# Sequence changes in a nanobody modelled against a resolvase N-terminal domain

## Target and starting site

The target was the N-terminal domain of a resolvase from unclassified Mesorhizobium; the sequence used may be one domain of a longer protein. The structures and the outcomes below were all computed, and no experiment has tested them.

Target sequence: MTAPHETALYVRCPNGDSNRESADDYSDVVTRLSPEWRVIVCKDQIQWILQRIDGKRHGRTRWVGRSYLRDRDALIQVCRTNLGEIDPIALSALSTLPEMIGVQS

The binder was a nanobody of 113 residues, numbered sequentially along the chain rather than by an antibody scheme.

Starting binder sequence: DVQLVESGGGLVQPGGSLRLSCAASESISSLDPMAWYRQGPGEQRELVAVIYGQRYKTYADSVKGRFTISRDNAKNMVYLLMSNLRPEDTAVYYCNRLDGGPWGQGTQVTVSS

Backbone model:
Amino acid sequence: MTAPHETALYVRCPNGDSNRESADDYSDVVTRLSPEWRVIVCKDQIQWILQRIDGKRHGRTRWVGRSYLRDRDALIQVCRTNLGEIDPIALSALSTLPEMIGVQS
Amino acid sequence: DVQLVESGGGLVQPGGSLRLSCAASESISSLDPMAWYRQGPGEQRELVAVIYGQRYKTYADSVKGRFTISRDNAKNMVYLLMSNLRPEDTAVYYCNRLDGGPWGQGTQVTVSS
Repeated sequence: MTAPHETALYVRCPNGDSNRESADDYSDVVTRLSPEWRVIVCKDQIQWILQRIDGKRHGRTRWVGRSYLRDRDALIQVCRTNLGEIDPIALSALSTLPEMIGVQS
Repeated sequence: DVQLVESGGGLVQPGGSLRLSCAASESISSLDPMAWYRQGPGEQRELVAVIYGQRYKTYADSVKGRFTISRDNAKNMVYLLMSNLRPEDTAVYYCNRLDGGPWGQGTQVTVSS
């Protein structure tokens, strides 16, 4: 939104409609990394979120944010830290992201 | 393998507009990143625009504000709307999945007065 908070700025991305960031069918997925991990763009497009499956709610797969990043190289490093080797297709998708998300031109 | 056919190129005056189309021979997942590339005379192929999922789009600095990538998953189509064209946009334009595959023939865009 407008004013930055430490961690709260990243947590304030909108969540809670049919196109929720926790939904398995969320529309702005950058790439799937594995059956349990994916990278998305938050609804406000100000950060990338590394997500992991957090089980199911009412029979539906639910995804939870584990890391929130705006720097591409940091995002790739965090993905490696959590998953080790990244599938080449997924790495290609991550490598084409801009150096920083949300930078206005 | 998925075949991609580019179309919509042509000769246009500076400041003009074109819409390029990319038709896929098979269904493309709405989650597969799709991209437009271009290759000018004597140049290396360069990435122009990417669409990840349905809404998140990125652009090369040289085309920001002038080009728009979009997709229509029901029709298996990807588009590049080019506005305010300049002579330096002259190139053969290609679409592809971001992870690469066989390149199509491309579509020639020529911007000349």

In the starting model, the binder covered a largely hydrophobic patch of the target with a polar edge. The patch combined strand residues V30 and V41, helix residues A93 and T96, and loop residues V29, L97, P98 and I101. The edge was the loop around S27 and D28.

CDR2 of the binder supplied most of the contacts. Y52 lay against V30 and L97 and hydrogen-bonded to T96, Y56 sat against V41 and I101, and T58 rested on P98. Q54 paired with S27 backbone to backbone. R55 formed a salt bridge with D28 through its side chain and a hydrogen bond to the same residue through its backbone. Elsewhere on the binder, L31 (CDR1) met V29, framework residue L47 met T96, L98 (CDR3) met A93 and T96, and D99 (CDR3) met I89.

## Step 1: R55N/T58R

Two CDR2 positions changed. R55 had held D28 by its salt bridge and backbone hydrogen bond, and T58 had rested on P98. The replacements put a shorter, neutral side chain at 55 and a long, positively charged one at 58.

Predicted affinity fell, and the starting design remained the template. The variant was not placed reliably on the target, so no new contacts could be read. Asparagine has no charge with which to answer D28, which may have contributed, but the share of each replacement was not resolved.

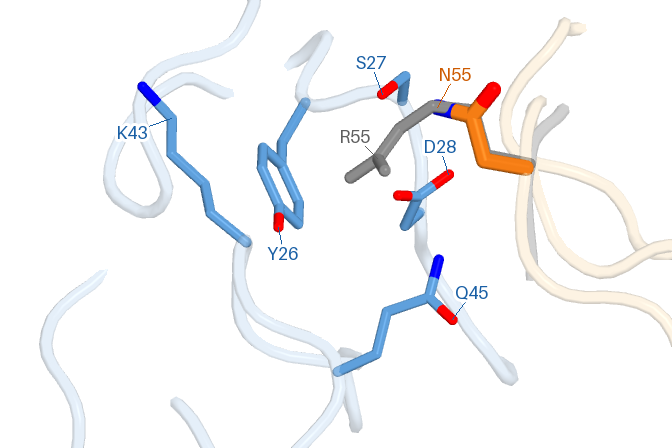
Close-up of R55N, with the old side chain in gray, the new one in orange and target residues Y26, S27, D28, K43 and Q45 in blue. Each close-up shows one of several predicted models, with close polar atoms joined by dashes; the text follows the consensus of the predictions, so the two can differ.

## Step 2: R55N/Y56V

The same R55N replacement was made on the unchanged template, now beside Y56V. Y56 had lain against V41 and I101 of the target; valine is also hydrophobic but much smaller and not aromatic.

Predicted binding was reduced, and neither replacement was kept. Again the model gave no dependable position for the variant. R55N had now accompanied two predicted losses with different partners, which was consistent with a need for positive charge near D28 but did not prove it.

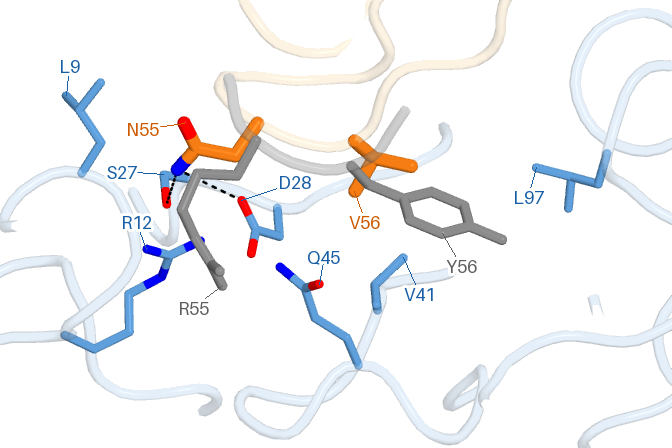
Close-up of R55N/Y56V with target residues including D28, V41, Q45 and L97.

## Step 3: R55W/Y56F

Here R55, the partner of D28, became a large aromatic residue, while Y56 lost only its hydroxyl group and kept the ring that faced V41 and I101.

The variant's predicted affinity was lower than the template's, so the starting design was retained. Its contacts could not be assigned with confidence. Tryptophan is bulky and uncharged, so the missing salt bridge was one plausible cause; whether the tyrosine hydroxyl also mattered was left open.

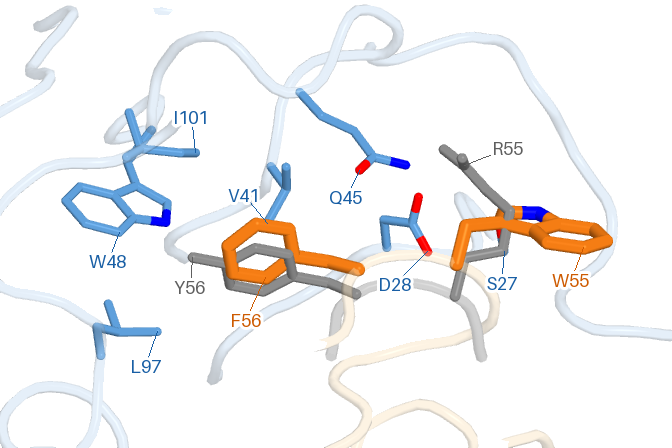
Close-up of R55W/Y56F with target residues including D28, V41, W48 and I101.

## Step 4: S29T/T58V

S29, in CDR1, had no steady contact with the target. T58, in CDR2, rested on P98. Each replacement was small: threonine added a methyl group at 29, and valine exchanged a hydroxyl for a methyl at 58.

Predicted affinity rose, and both replacements were carried into a new template. V58 still rested on P98, and T29 still had no steady contact. Around them, Y52 gained packing against A93 and a hydrogen bond to its backbone while losing one to T96, and Y56 gained contact with W48. A more hydrophobic residue suited P98, which may have helped, although the pair was not tested separately.

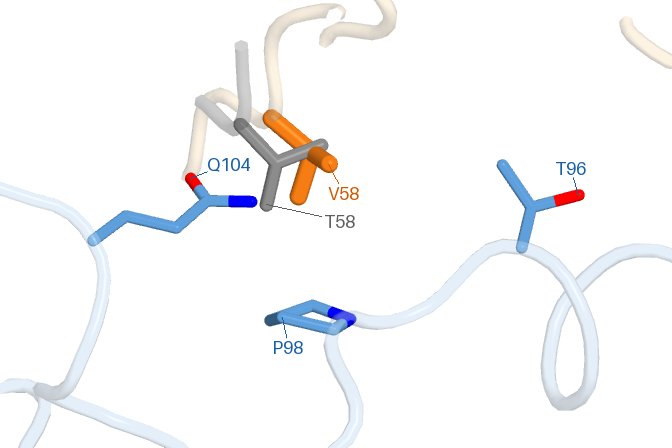
Close-up of T58V with target residues T96, P98 and Q104.

## Step 5: P33I/K57R

P33, in CDR1, came only marginally close to V30 and A93. K57, in CDR2, had no steady target contact. Isoleucine brought a larger, more flexible hydrophobic side chain to 33, and arginine preserved the positive charge at 57.

Predicted binding was improved by a wide margin, and the template now included both replacements. I33 packed against A93, whereas R57 remained without a steady contact; Y56 no longer touched W48. The added hydrophobic contact at 33 was the likelier explanation, but K57R could not be excluded.

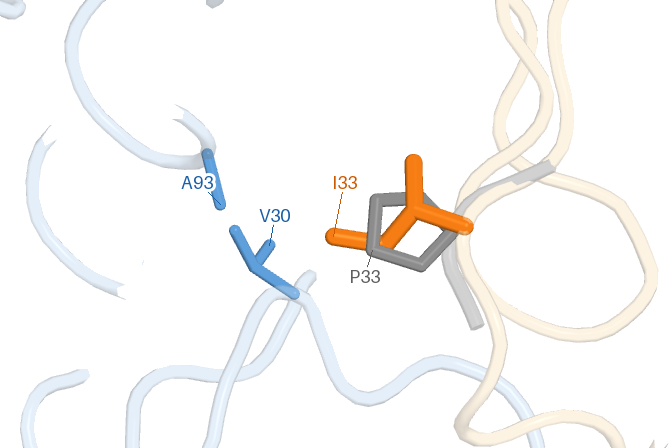
Close-up of P33I with target residues V30 and A93.

## Step 6: Y52F/R55F

Y52 by this point packed against V30, A93 and L97 and hydrogen-bonded to the backbones of A93 and L97. R55 kept its salt bridge and backbone hydrogen bond to D28. Both became phenylalanine, which is aromatic but has neither a hydroxyl nor a charge.

Predicted affinity fell sharply, and the template stood. F52 still met V30 and L97 but lost A93 and both hydrogen bonds. F55 stayed against D28, with backbone hydrogen bonds to D28 and Q45, but had no salt bridge. Contacts made by L31, Q54 and D99 also disappeared. The loss of polar and charged partners fitted the result, though not in a way that divided it between the two positions.

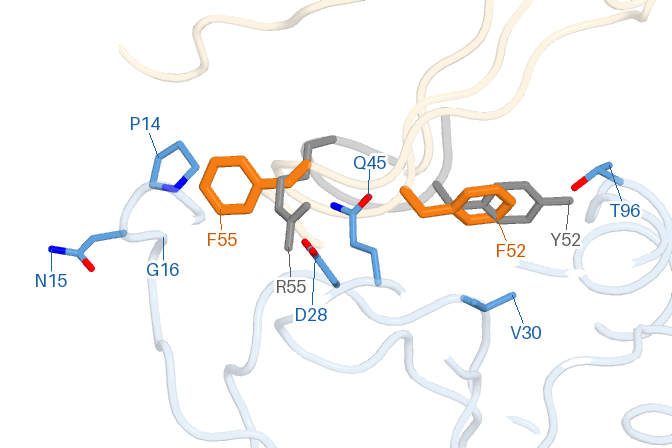
Close-up of Y52F/R55F with target residues including D28, V30, Q45 and T96.

## Step 7: L31I/R57P

L31 of CDR1 packed against V29, and R57 of CDR2 had no steady contact. Isoleucine was a close relative of the residue it replaced; proline was a rigid substitute for arginine.

Predicted binding was much reduced, and the template did not change. No reliable arrangement emerged for the variant. Proline may have disturbed the CDR2 backbone, but the contacts could not confirm this or clear L31I.

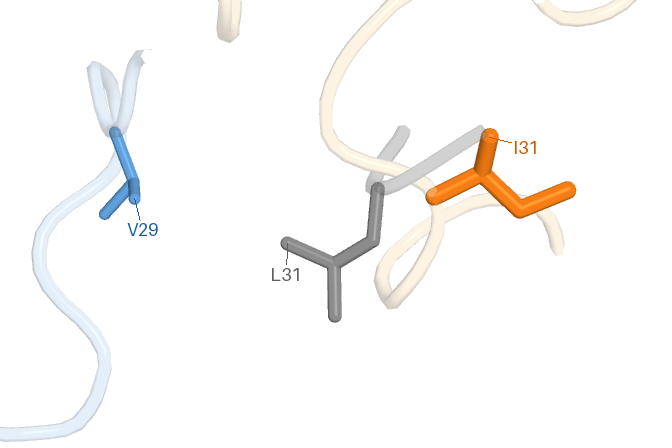
Close-up of L31I with target residue V29.

## Step 8: L31S/Y56K

L31 again lost its place against V29, this time to a small polar serine. Y56, which in this model lay against V41, L97 and I101 and hydrogen-bonded to W48, became a positively charged lysine.

The predicted affinity was far lower than the template's, and both replacements were dropped. The variant could not be positioned with confidence. Each replacement put a polar group where the target was hydrophobic, a likely common cause.

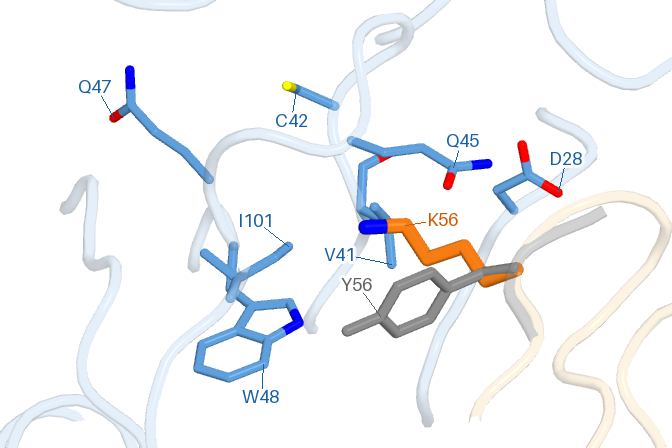
Close-up of Y56K, laid onto the earlier design's pose, with target residues including V41, W48 and I101.

## Step 9: Y52V/D99M

Y52 packed against V30, A93 and L97 and hydrogen-bonded to two target backbones. D99, in CDR3, lay against I89. Valine and methionine made both positions hydrophobic and uncharged.

Predicted affinity dropped by a large amount, leaving the template as it was. New contacts could not be read with any certainty. Valine could supply neither the ring nor the hydroxyl of Y52, a plausible reason, but D99M may have contributed.

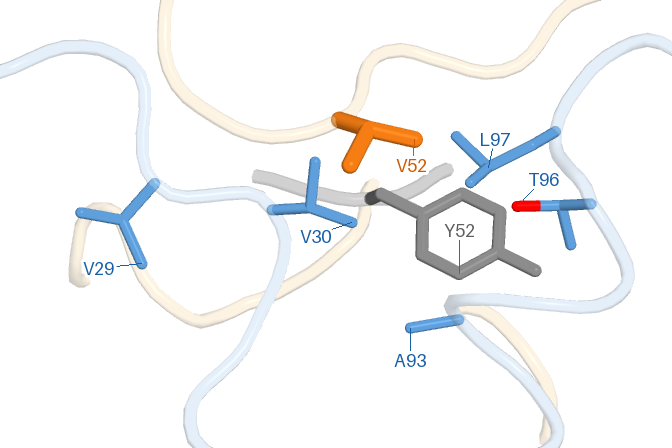
Close-up of Y52V with target residues V29, V30, A93, T96 and L97.

## Step 10: G53Q/L98G

G53, in CDR2, skimmed S27, D28 and V29 without firm contact. L98, in CDR3, packed against A93 and T96. The replacements added a long polar side chain at 53 and removed the side chain at 98.

Predicted binding was greatly reduced, and the template was kept. The model did not settle on a trustworthy pose. Glycine at 98 could not fill the space against the helix, which may explain part of the result; the extra bulk at 53 was an equally open possibility.

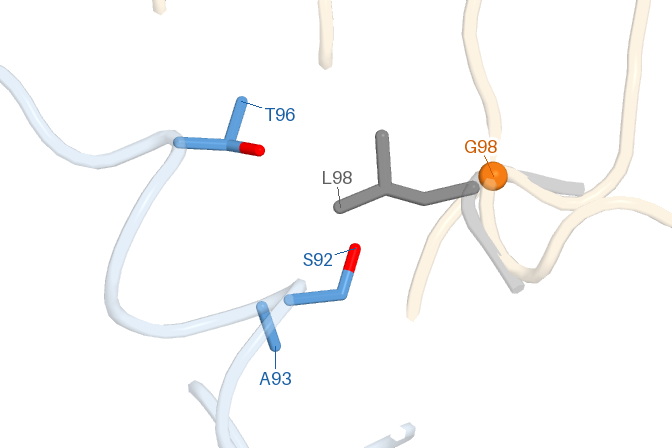
Close-up of L98G, laid onto the earlier design's pose, with target residues S92, A93 and T96.

## Step 11: G53H/R55D

Position 53 now received a histidine ring, next to the same S27–V29 loop of the target. At 55, the arginine that bridged to D28 became an aspartate, reversing its charge.

Predicted affinity was much lower, and neither replacement went forward. The binder's placement was too uncertain to list contacts. An aspartate facing D28 would be expected to repel it, a simple reason that still left the effect of G53H unknown.

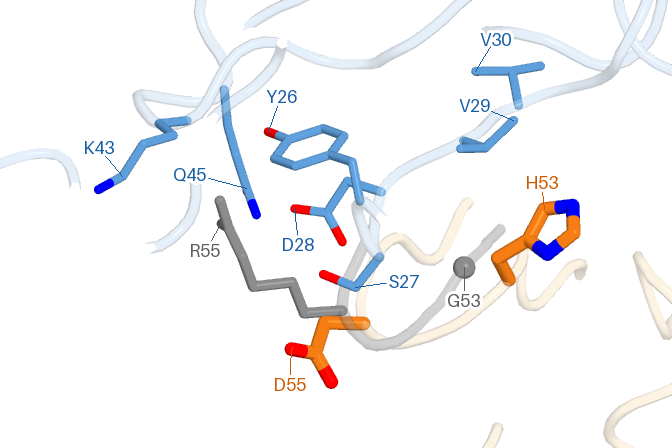
Close-up of G53H/R55D with target residues including S27, D28, V29 and Q45.

## Step 12: Y52T/V58P

Y52 had its packing and hydrogen bonds around V30, A93 and L97, and V58 rested on P98. Threonine retained a hydroxyl at 52 but no ring, and proline placed a rigid hydrophobic residue at 58.

The variant fell far below the template in predicted affinity and was set aside. It had no dependable pose. The small threonine could not cover the area of a tyrosine, which probably counted against it, but V58P was not separated from that effect.

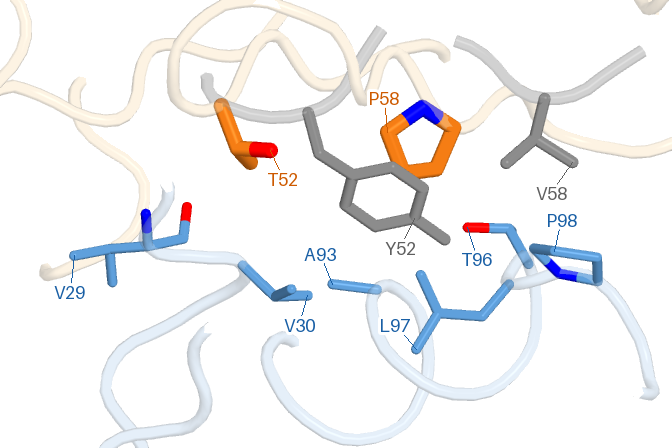
Close-up of Y52T/V58P with target residues including V30, A93, L97 and P98.

## Step 13: S30N/G100A

S30, in CDR1, only grazed S27. G100, in CDR3, had no steady contact. Asparagine offered a longer polar side chain at 30, and alanine added a single methyl group at 100.

Predicted binding was improved, and both replacements joined the template. N30 came lightly near S27 and V29, and A100 still made no steady contact. The clearer change was at the neighboring D99, which left I89 and hydrogen-bonded to S92. That polar contact may have helped, but the contacts did not show which replacement was responsible.

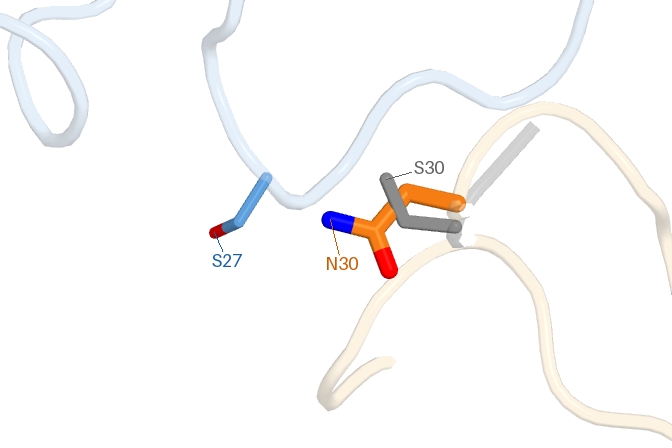
Close-up of S30N with target residue S27.

## Step 14: G53D/R57L

G53 lay close to S27, D28 and V29 without packing firmly, and R57 had no steady contact. The replacements introduced a negative charge at 53 and removed a positive one at 57.

Predicted affinity fell steeply, and the template was unchanged. No contacts could be trusted in the variant's model. Both replacements made CDR2 more negative near D28, so charge repulsion was a reasonable inference.

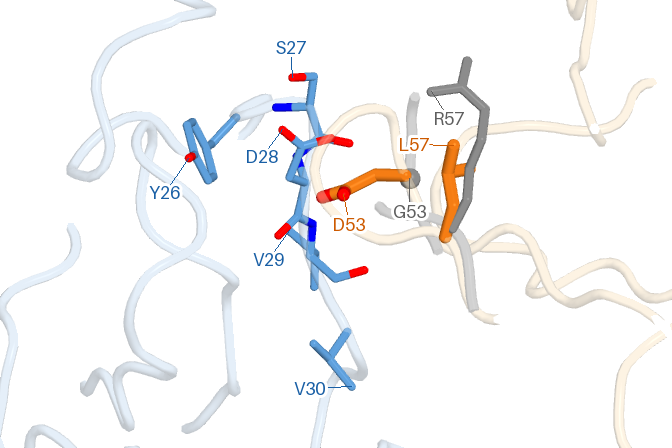
Close-up of G53D/R57L, laid onto the earlier design's pose, with target residues Y26, S27, D28, V29 and V30.

## Step 15: G53Y/Y56L

A bulky tyrosine took the place of G53 beside the S27–V29 loop. Y56, packed against V41 and I101, became leucine, which is hydrophobic but not aromatic.

Predicted binding was reduced by a large margin, so the template was retained. The variant's position on the target was unreliable. Crowding at 53 was one possible cause and the loss of the aromatic ring at 56 another, with nothing to decide between them.

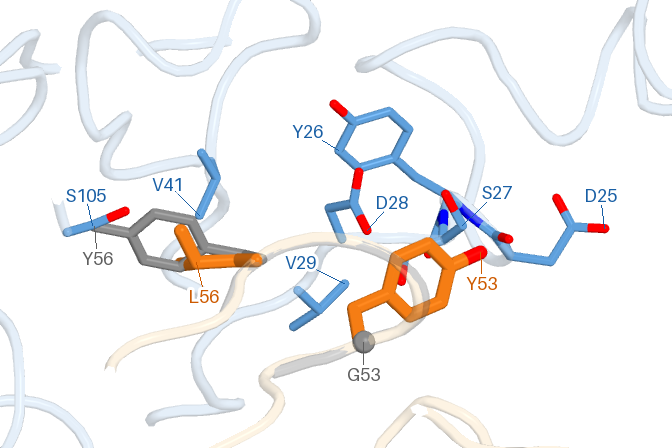
Close-up of G53Y/Y56L, laid onto the earlier design's pose, with target residues including S27, D28, V29 and V41.

## Step 16: Y52R/R55K

Y52, with its packing on V30, A93 and L97 and its two hydrogen bonds, became arginine. R55, the salt-bridge partner of D28, became lysine, which is also positively charged.

Predicted affinity was far lower, and the template stayed in place. The model offered no secure view of the new contacts. Since R55K conserved the charge, the charged side chain at 52 in a hydrophobic area was the more likely problem, though this remained an inference.

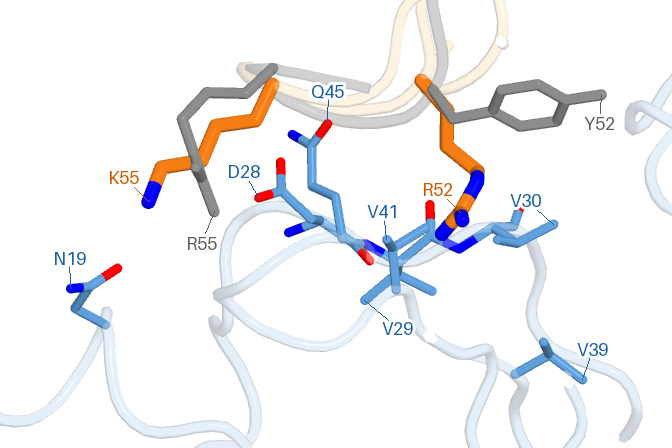
Close-up of Y52R/R55K, laid onto the earlier design's pose, with target residues including D28, V30, V41 and Q45.

## Step 17: N30Q/L31D

Two neighbors in CDR1 changed. N30 sat lightly near S27 and V29, and L31 packed against V29. Glutamine was one methylene longer than asparagine, and aspartate replaced a hydrophobic side chain with a charged one.

Predicted affinity fell, and the template kept N30 and L31. Q30 gained a hydrogen bond to the backbone of Y26, yet D31 had no steady contact. Losing the hydrophobic contact with V29 probably outweighed the added hydrogen bond.

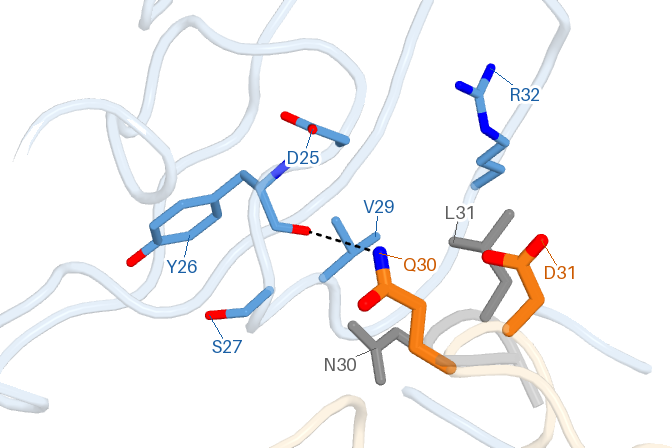
Close-up of N30Q/L31D with target residues D25, Y26, S27, V29 and R32.

## Step 18: V58I/L98A

V58 rested on P98, and L98 packed against T96. Isoleucine was slightly larger than valine, and alanine was much smaller than leucine.

Predicted binding was greatly reduced, and the template held. The variant lacked a reliable pose. Alanine would leave space against the helix, in line with the earlier result for glycine at 98, but the two replacements were never separated.

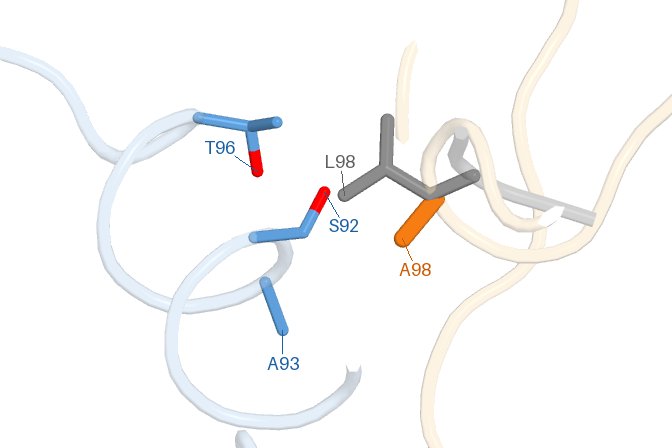
Close-up of L98A with target residues S92, A93 and T96.

## Step 19: Y56I/R57N

Y56 packed against V41 and I101, and R57 had no steady contact. Isoleucine kept 56 hydrophobic without a ring, and asparagine removed the charge at 57.

Predicted affinity was much lower, and neither replacement was adopted. I56 met D28 and V41 but lost I101, while N57 came only faintly near Q104. The narrower reach of isoleucine may have mattered; the contacts did not account for the size of the predicted drop.

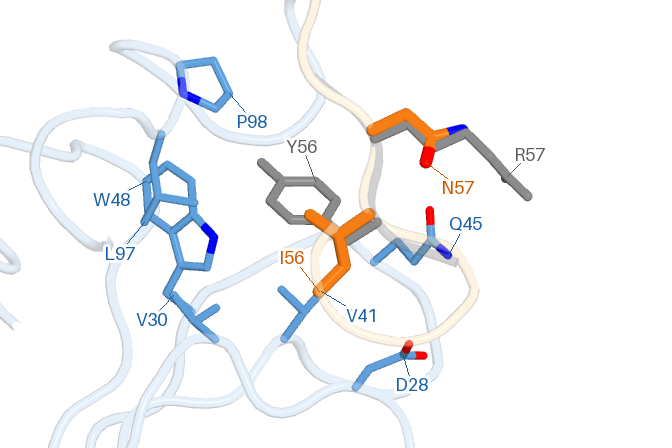
Close-up of Y56I/R57N with target residues including D28, V41, W48 and L97.

## The final design

The template from step 13 was therefore the best design overall. It carried S29T, S30N, P33I, K57R, T58V and G100A, and its predicted affinity was far higher than that of the starting design. Its interface was modelled with confidence.

Final binder sequence: DVQLVESGGGLVQPGGSLRLSCAASESITNLDIMAWYRQGPGEQRELVAVIYGQRYRVYADSVKGRFTISRDNAKNMVYLLMSNLRPEDTAVYYCNRLDAGPWGQGTQVTVSS

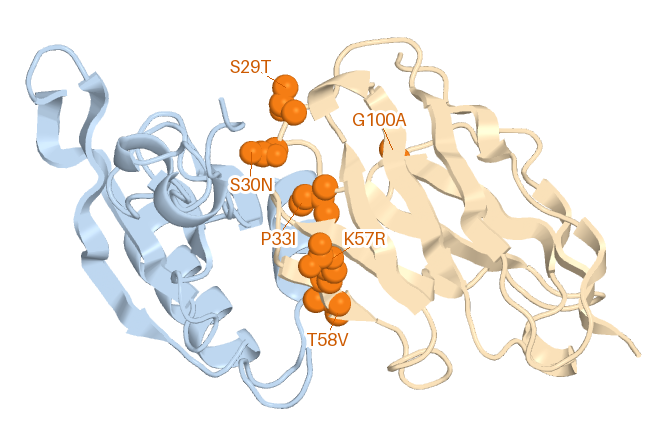
The whole final complex, with the target in pale blue, the binder in pale orange and the side chains that differ from the start as orange spheres.

## What this target favored in a binder

The predictions favored a mostly hydrophobic binder surface with a few well-placed polar groups. No replacement was tested alone, so each preference below carries that doubt.

Y52 appeared central. Phenylalanine, valine, threonine and arginine all accompanied large predicted losses, consistent with a need for both an aromatic ring against V30, A93 and L97 and a hydroxyl for hydrogen bonding. At 56, tyrosine was also favored beside V41 and I101; aliphatic residues, lysine and even phenylalanine appeared only in weaker predicted variants.

At 55, arginine was favored opposite D28. Neutral and negative replacements fared worse, and lysine did not rescue a variant that also lacked Y52. At 53, glycine was preferred, as every larger side chain tried there coincided with a large predicted loss.

Hydrophobic residues suited the remaining contact points: leucine at 31 against V29, isoleucine at 33 against A93, valine at 58 against P98, and leucine at 98 against T96. Polar residues at 31 and small ones at 98 were best avoided. D99 was worth keeping for its hydrogen bond to S92. Arginine at 57 was also favored, although it touched nothing steadily and the contacts did not explain why.